Antibody variants against an XRE family transcriptional regulator

The target is an XRE family transcriptional regulator from Pseudomonadota, and the binder is an antibody Fv with a heavy chain (HC) and a light chain (LC).

Target sequence: MNPIKAIRERLGVTQAELAQGMNCSQSNVSFYEKGQTVPPQAAKALIAFAAEREQVVTFDQIYADSTQPAA

Starting design: VH: QITLKESGPTLVKPTQTLTLTCTFSGFNWDIDLVFISWIRQPPGKALEWLASIFRDGDKLNNPSLKSRLTVTKDTSKNQVVLTMTNMDPVDTATYYCAREFNSDDGFSALDVWGQGTLVTVSS VL: DIQMTQSPSSLSTSVGDRVTITCRASQGINSRLAWYQQKPGKAPKLLIYAASKLQSGVASRFSGSGSGTDFTFTISSLQPEDVATYFCQQSFKDPFTFGQGTKLEIK

Folding the sequences together gives this model.
Amino acid sequence: MNPIKAIRERLGVTQAELAQGMNCSQSNVSFYEKGQTVPPQAAKALIAFAAEREQVVTFDQIYADSTQPAA
Amino acid sequence: QITLKESGPTLVKPTQTLTLTCTFSGFNWDIDLVFISWIRQPPGKALEWLASIFRDGDKLNNPSLKSRLTVTKDTSKNQVVLTMTNMDPVDTATYYCAREFNSDDGFSALDVWGQGTLVTVSS
Amino acid sequence: DIQMTQSPSSLSTSVGDRVTITCRASQGINSRLAWYQQKPGKAPKLLIYAASKLQSGVASRFSGSGSGTDFTFTISSLQPEDVATYFCQQSFKDPFTFGQGTKLEIK
Repeated sequence: MNPIKAIRERLGVTQAELAQGMNCSQSNVSFYEKGQTVPPQAAKALIAFAAEREQVVTFDQIYADSTQPAA
Repeated sequence: QITLKESGPTLVKPTQTLTLTCTFSGFNWDIDLVFISWIRQPPGKALEWLASIFRDGDKLNNPSLKSRLTVTKDTSKNQVVLTMTNMDPVDTATYYCAREFNSDDGFSALDVWGQGTLVTVSS
Repeated sequence: DIQMTQSPSSLSTSVGDRVTITCRASQGINSRLAWYQQKPGKAPKLLIYAASKLQSGVASRFSGSGSGTDFTFTISSLQPEDVATYFCQQSFKDPFTFGQGTKLEIK
């Protein structure tokens, strides 16, 4: 399962709800769930959204299958 | 080199179901991270996004039309099919398919469009 | 739904002139704006995405700027082949919405 989709399902939210929490479009969320590399600002927004719901999401979880180098 | 072409009926009667096919070439949908989208333009009005579909069959739909739209794909034929039920004269429009990409920064756009097909709904 | 308002609705000007078209969103769209060109009888063509990024293969006389709700599309020196209708489109919130278009003609 794509890591972004897994995180969203764990949070119990729809793509539209996640998009609103990340301040982006549902299309953006869909692209991320299909393997688009998540931009750093979107990753930070996802972590913050999860924290508001008392869930811990880390950068390692977001980039588990990414080719993006660790920073 | 990338092309998309809409095909299907140009005249439909009220209450009938419209079926349009988008045939595309010049890219490998199994590799390229893109959606195929349907957009329409009623005469003299703004373009309206209808739906998008990914190669795995996942869809995004315009909520205002969700109950009337079905989008399916046949990846082996490089085709996407739009089905729209209960057509009405207000649905008269030019219908386009287009390729939707997302930039590395997370910006979406429709980078290649078909030439469009006019569908007239009248009794 | 986010409303996109273009102005002017039509424009007639001379070859070599600077052309400016504006697009206003009903709420902030975080620079998620594209500009398209559609010549009569032809498919739309993407010119600009992300408000200001020029699509590959597009002439450098086309540019975009703006942020928040107010966006501008510019042709620095109008050419005869630029006769077309131009549309903005937001991709910030679903459903994606388009401006009504600006018809550009040469006098």

The site on the target comprises helical residues Q26, S27, N28, S30, F31, Y32 and K34, and loop residues N23, C24, S25, Q36 and P39. Numbering is sequential along each chain; binder residues carry HC or LC, and all others are the target's. Every structure and every effect on binding here comes from computation rather than experiment. Each variant is made from, and compared with, the current lead, initially the starting design.

HC G106→K replaces a CDR-H3 glycine whose backbone hydrogen-bonds to target N28. What is the consequence for binding?

Prediction: Decline. The variant cannot be placed reliably on the target. A long side chain may not fit where the loop approaches N28.

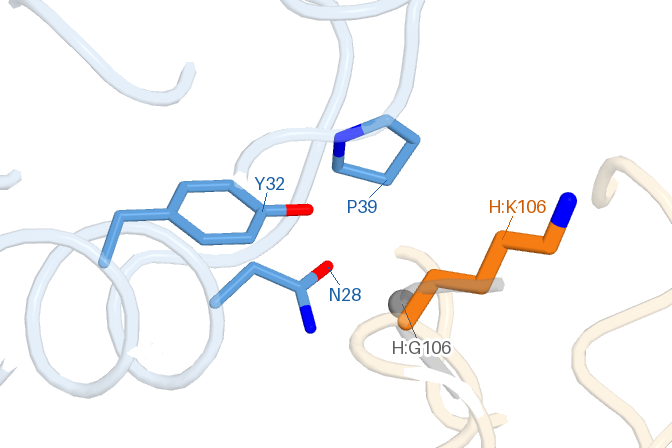
HC G106→K near target N28, Y32 and P39, with the old side chain gray, the new one orange and target residues blue. In every panel, a dashed line is a polar contact in that particular model; the text follows the consensus of the predictions, so the two can differ.

LC R32→K, LC F92→L and LC D94→E come together. The arginine grazes target N28, the phenylalanine rests on N23 and pairs backbones with S25, and the aspartate brushes S25, Q26 and S27. Briefly, what do they do to binding?

Prediction: They improve it, and this becomes the current lead. LC K32 hydrogen-bonds to N28, while LC L92 keeps the phenylalanine's contacts. LC E94 lies against S25 and Q26 and bonds to the backbone of Q26 and S27. Glutamate's extra reach plausibly helps, though its contribution is not isolated.

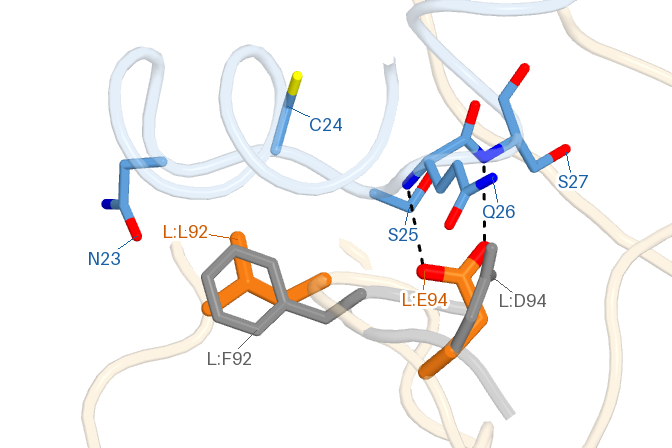
LC D94→E and LC F92→L beside target N23 through S27.

HC E100→F, HC G106→T and LC K32→S replace hydrogen-bonding residues, the first paired with target S27 and the others with N28. Is binding expected to strengthen or weaken?

Prediction: It weakens greatly, with no dependable bound structure. Lost polar contacts and added bulk could both contribute.

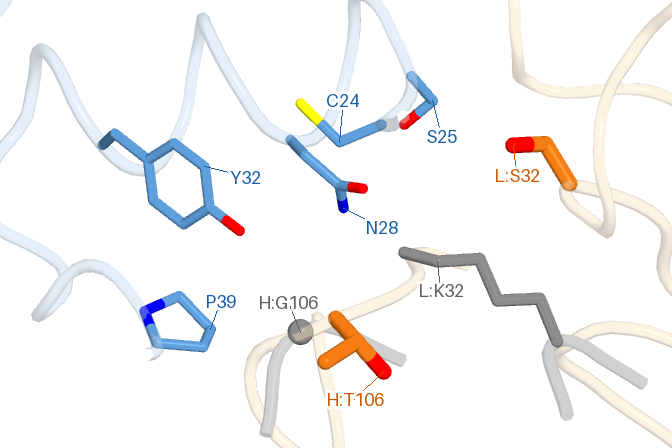
HC G106→T and LC K32→S near target C24, N28 and Y32.

HC K59→A changes a residue without steady target contact, and HC F101→V one that only skims F31. Which word describes the effect on binding?

Prediction: Decline. Contacts at both positions stay much the same and do not explain the result.

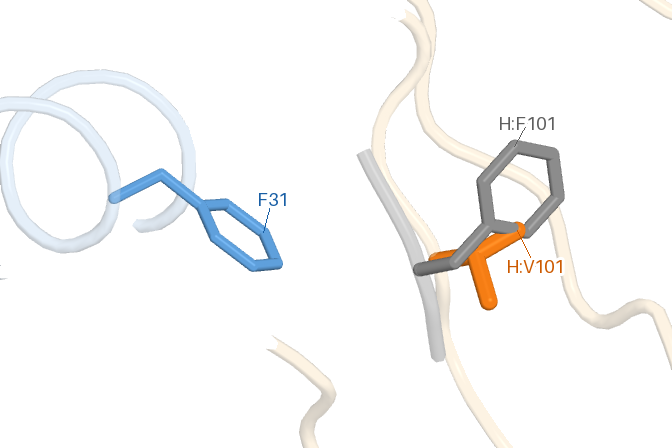
HC F101→V beside target F31.

HC F54→Y alters a CDR-H2 ring lying against target K34, and HC K59→H alters the lysine that lacks a steady partner. In short, what happens to binding?

Prediction: It is impaired. The tyrosine still meets K34 and the histidine gains no lasting contact, so the cause is unclear.

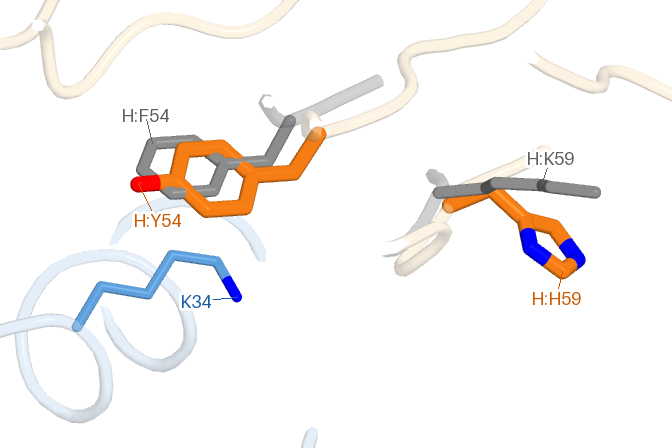
HC F54→Y and HC K59→H with target K34.

HC F35→L shrinks a CDR-H1 side chain that sits against target S30 and F31. Should binding strengthen or weaken?

Prediction: It strengthens, and the substitution is carried forward. HC L35 keeps F31, and HC F54 now reaches S30 and F31. HC L33 loses K34, and hydrogen bonds from HC E100 to S27 and from the HC N102 backbone to Q36 disappear. The smaller residue probably lets HC F54 settle against the helix, outweighing those losses.

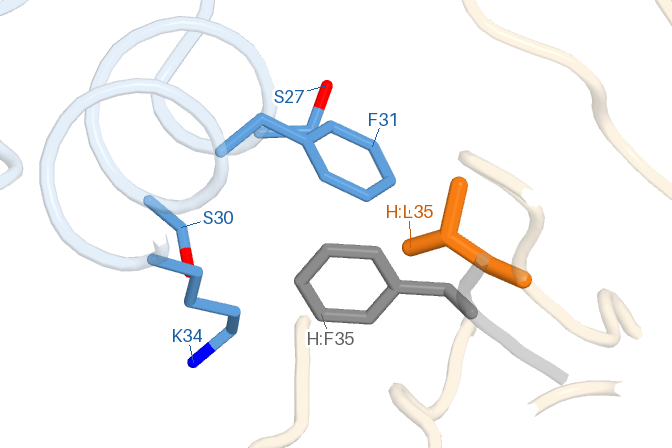
HC F35→L among target S27, S30, F31 and K34.

HC L33→G removes packing against target F31 and Q36. With it, HC N102→Y replaces a residue that touches F31 and bonds to Q36, and HC D105→S one that grazes P39. What is the binding consequence?

Prediction: Decline, and a large one. No trustworthy complex emerges. Removing one side chain beside F31 while enlarging another may spoil the fit around that ring.

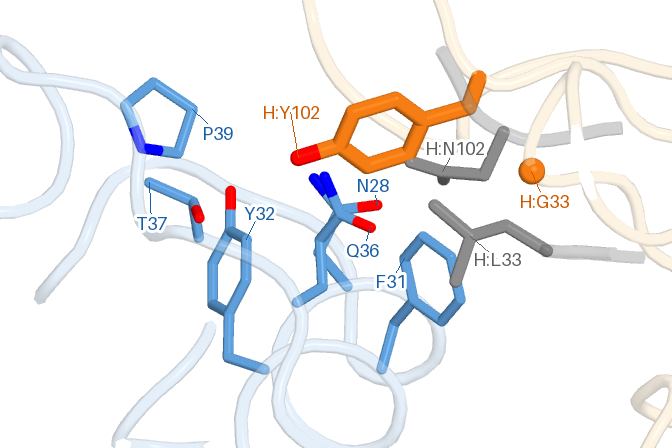
HC N102→Y and HC L33→G near target F31, Y32 and Q36.

HC L35→R puts a charge in place of the leucine against target F31. Briefly, how does binding fare?

Prediction: It is severely impaired. The arginine touches F31 and hydrogen-bonds to S27, and other HC contacts appear, but LC L92 loses its packing with N23 and LC E94 with S25. Burying a long, charged group here likely costs more than the new bond repays.

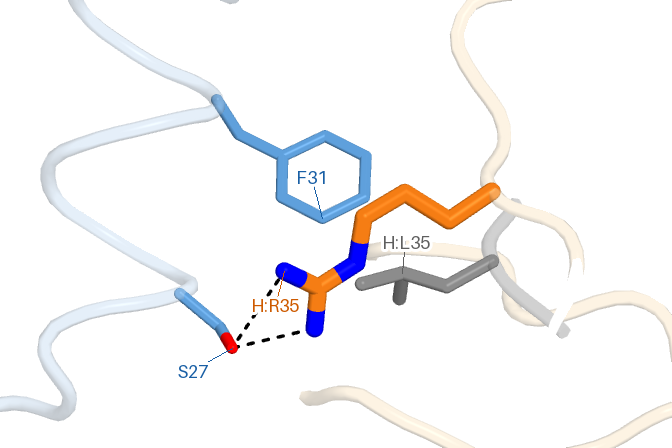
HC L35→R with target S27 and F31.

HC L60→F enlarges a CDR-H2 residue resting on target Q26 and S27, while HC D104→R reverses a charge at the fringe of Q36, T37 and P39. Is stronger or weaker binding expected?

Prediction: Neither; it stays about the same, and the current lead stands. HC F60 adds S30, HC R104 remains peripheral, and nearby contacts shift. Both positions may be tolerant, or their effects may cancel.

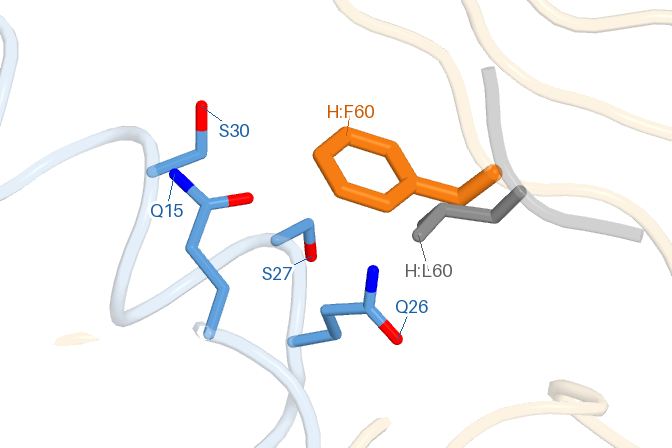
HC L60→F near target Q15, Q26, S27 and S30.

In CDR-H3, HC N102→S shortens the residue touching target F31 and bonding to Q36, and HC S108→E replaces one with no stable contact. Which verdict sums up the change in binding?

Prediction: Improvement. Both substitutions join the current lead. HC S102 keeps both contacts, HC E108 hydrogen-bonds to S25, S27 and N28, and HC L33 regains K34. A carboxylate suits this cluster of hydrogen-bond donors, and the smaller serine may help the loop seat it.

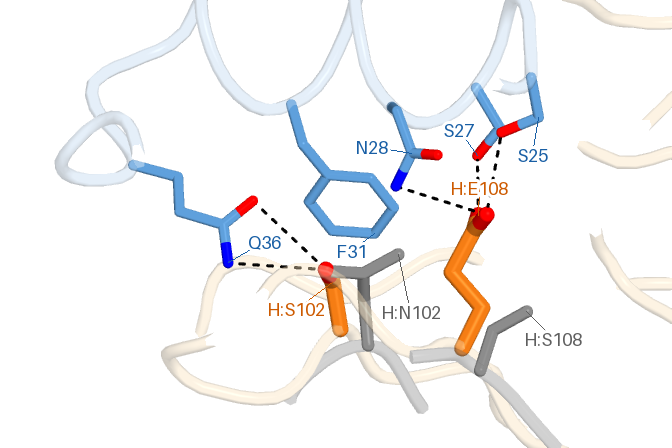
HC N102→S and HC S108→E with target S25, S27, N28, F31 and Q36.

HC W29→F changes a CDR-H1 residue lacking steady target contact. Alongside it, HC S102→N and HC E108→S revert the residues that meet F31 and Q36, and S25, S27 and N28, respectively. In brief, what is the effect on binding?

Prediction: It is impaired. HC N102 adds contacts with Q36, but HC S108 only brushes S27 and N28. Losing the glutamate's bonds is one possible cause, though the other substitutions could be responsible.

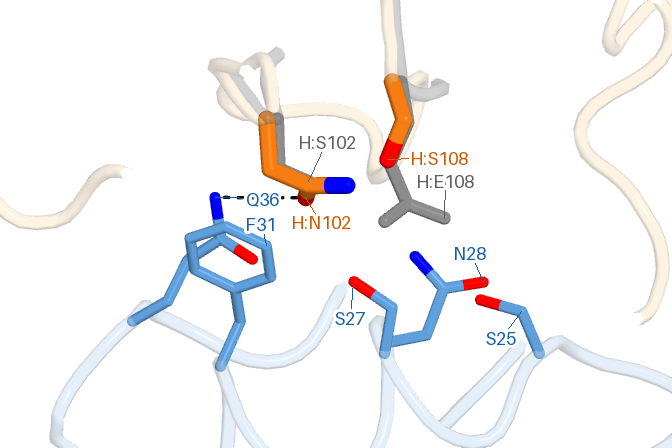
HC S102→N and HC E108→S with target S25, S27, N28, F31 and Q36.

HC V34→I enlarges a residue that skims target F31, and HC G106→V replaces the glycine bonded to N28. Will binding strengthen or weaken?

Prediction: It weakens sharply, and the bound arrangement is uncertain. Crowding at HC position 106 would fit the earlier lysine and threonine variants.

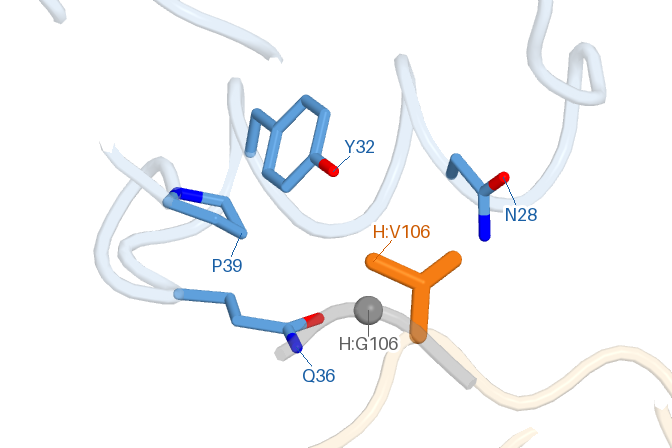
HC G106→V near target N28, Y32, Q36 and P39.

HC G106→N changes that same N28-bonded glycine, together with LC N30→H at the edge of target N23. What follows for binding?

Prediction: Decline, by a wide margin. HC N106 bonds to Y32 and Q36 and lies against Y32 and P39, but its backbone bond to N28 is gone, as is the bond from HC E108 to S25. LC H30 stays marginal. The new side chain seems to find partners by displacing the loop.

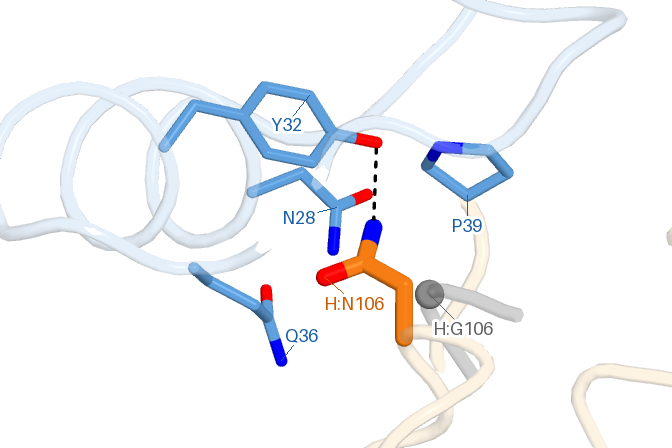
HC G106→N among target N28, Y32, Q36 and P39.

HC W29→F, without steady target contact, and HC S102→N, at F31 and Q36, now come with HC E108 retained. Briefly, what does this do to binding?

Prediction: It impairs it greatly. HC N102 keeps both partners, yet HC E108 loses S27, HC L33 loses K34 and LC E94 loses S25. The drop exceeds that seen when HC position 108 also reverts, suggesting that the glutamate's value depends on HC S102, HC W29 or both.

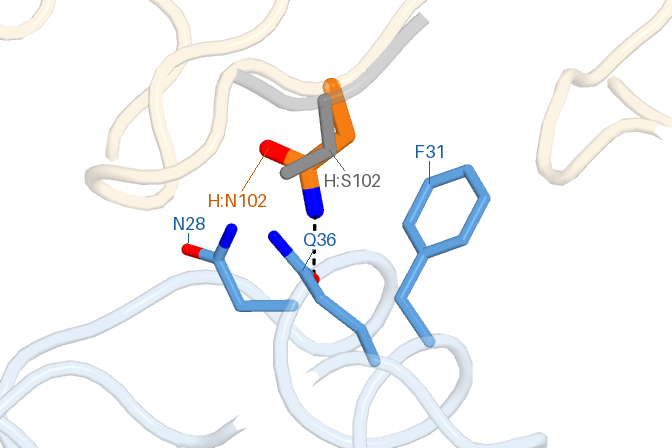
HC S102→N beside target N28, F31 and Q36.

HC S103→K replaces a CDR-H3 serine whose backbone hydrogen-bonds to target Q36. Is binding likely to be stronger or weaker?

Prediction: Weaker. The lysine hardly reaches Q36, and packing with K34 and N23 thins elsewhere. A small residue probably holds this backbone in bonding position.

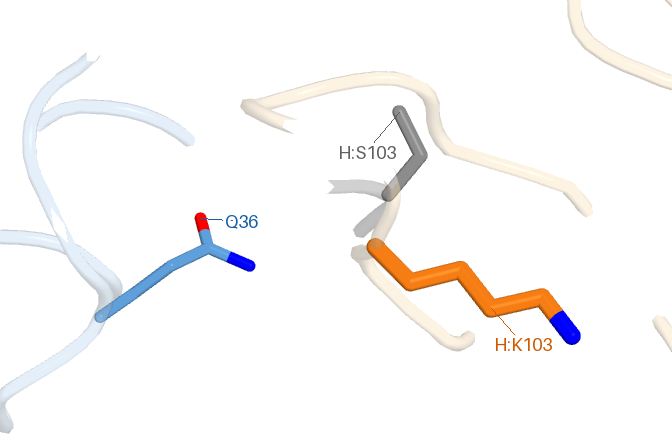
HC S103→K with target Q36.

HC F54→L removes the ring against target S30, F31 and K34, and HC D58→S removes a salt bridge to K34. What word fits the binding consequence?

Prediction: Decline, a steep one. No convincing placement is found, perhaps because K34 loses packing and a charge partner at once.

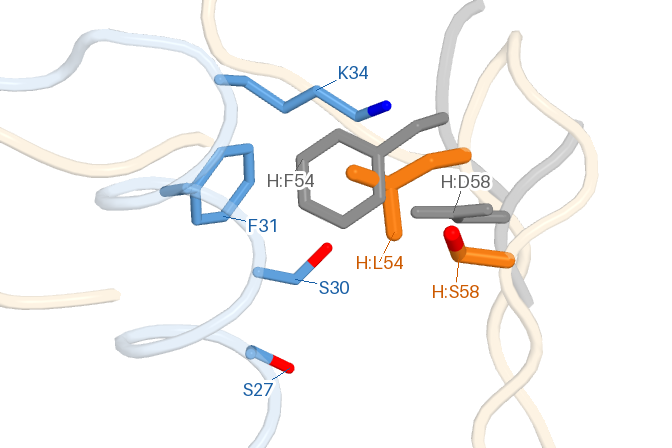
HC F54→L and HC D58→S near target S27, S30, F31 and K34.

HC L110→F alters a CDR-H3 residue with no persistent target contact, and LC K32→R changes the lysine bonded to N28. In short, how is binding affected?

Prediction: It improves, and this variant becomes the current lead. LC R32 keeps the N28 bond and also lies against C24, while HC F110 still has no steady target contact. The gain could reflect arginine's broader surface, internal support from the phenylalanine, or both.

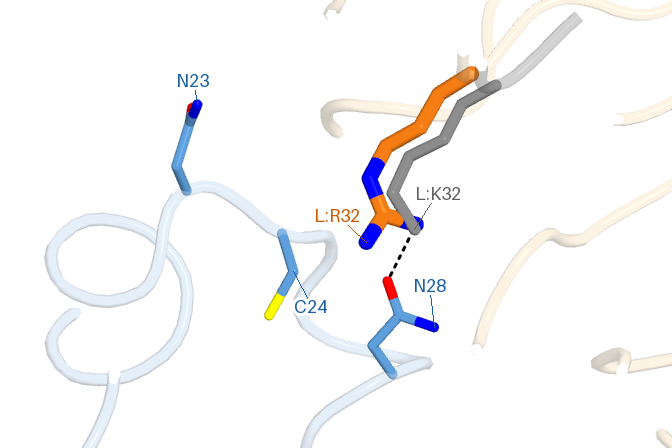
LC K32→R beside target N23, C24 and N28.

HC D58→E lengthens an acid salt-bridged to target K34, and LC L92→F enlarges the residue that meets N23 and pairs backbones with S25. Should binding strengthen or weaken?

Prediction: Neither; it is about unchanged, and the substitutions are not kept. Existing contacts persist, and new hydrogen bonds, from HC E58 to S30 and LC N30 to the N23 backbone, bring no evident benefit.

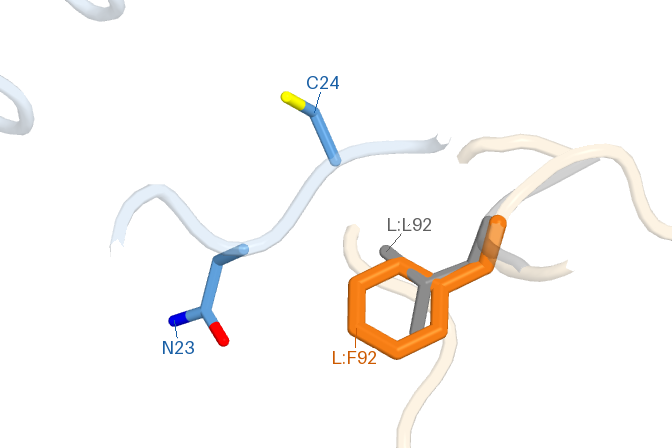
LC L92→F with target N23 and C24.

The best design overall is the lead that gains HC L110→F and LC K32→R. It differs from the start by HC F35→L, HC N102→S, HC S108→E, HC L110→F, LC F92→L and LC D94→E. Its predicted binding is far better, and its interface is modelled with confidence.

Final design: VH: QITLKESGPTLVKPTQTLTLTCTFSGFNWDIDLVLISWIRQPPGKALEWLASIFRDGDKLNNPSLKSRLTVTKDTSKNQVVLTMTNMDPVDTATYYCAREFSSDDGFEAFDVWGQGTLVTVSS VL: DIQMTQSPSSLSTSVGDRVTITCRASQGINSRLAWYQQKPGKAPKLLIYAASKLQSGVASRFSGSGSGTDFTFTISSLQPEDVATYFCQQSLKEPFTFGQGTKLEIK

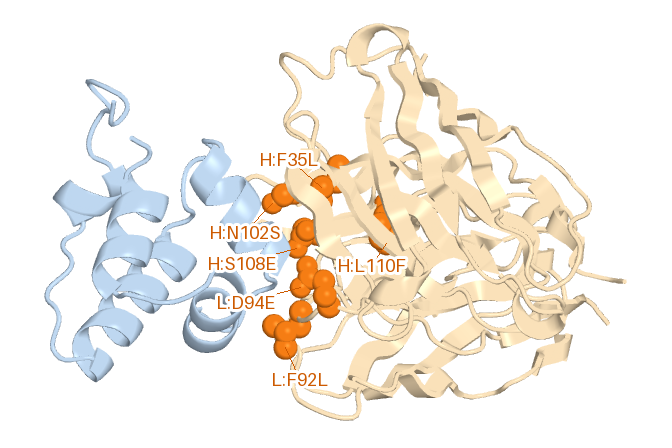
The final complex, with the target pale blue, the binder pale orange and side chains that differ from the start as orange spheres.

The predictions favor a fitted hydrophobic surface around target F31, made of HC L33, HC L35 and HC F54. At HC position 35, leucine does better than phenylalanine and far better than arginine. Beside this patch, the acids HC D56 and HC D58 pair with target K34.

Along target S25 through N28, the favored designs offer hydrogen bonds from long polar side chains, namely HC E108, LC E94 and LC R32, although each enters the lead with other substitutions. LC position 92 bonds through its backbone and appears to accept leucine or phenylalanine. Where CDR-H3 approaches Q36 and N28, the predictions favor small residues: HC S102, HC S103 and especially HC G106.

They disfavor side chains at HC position 106, positive charge at HC positions 35 and 103, and combinations that strip packing from F31 or K34. Extra contacts alone do not ensure better predicted binding, particularly when they displace existing ones.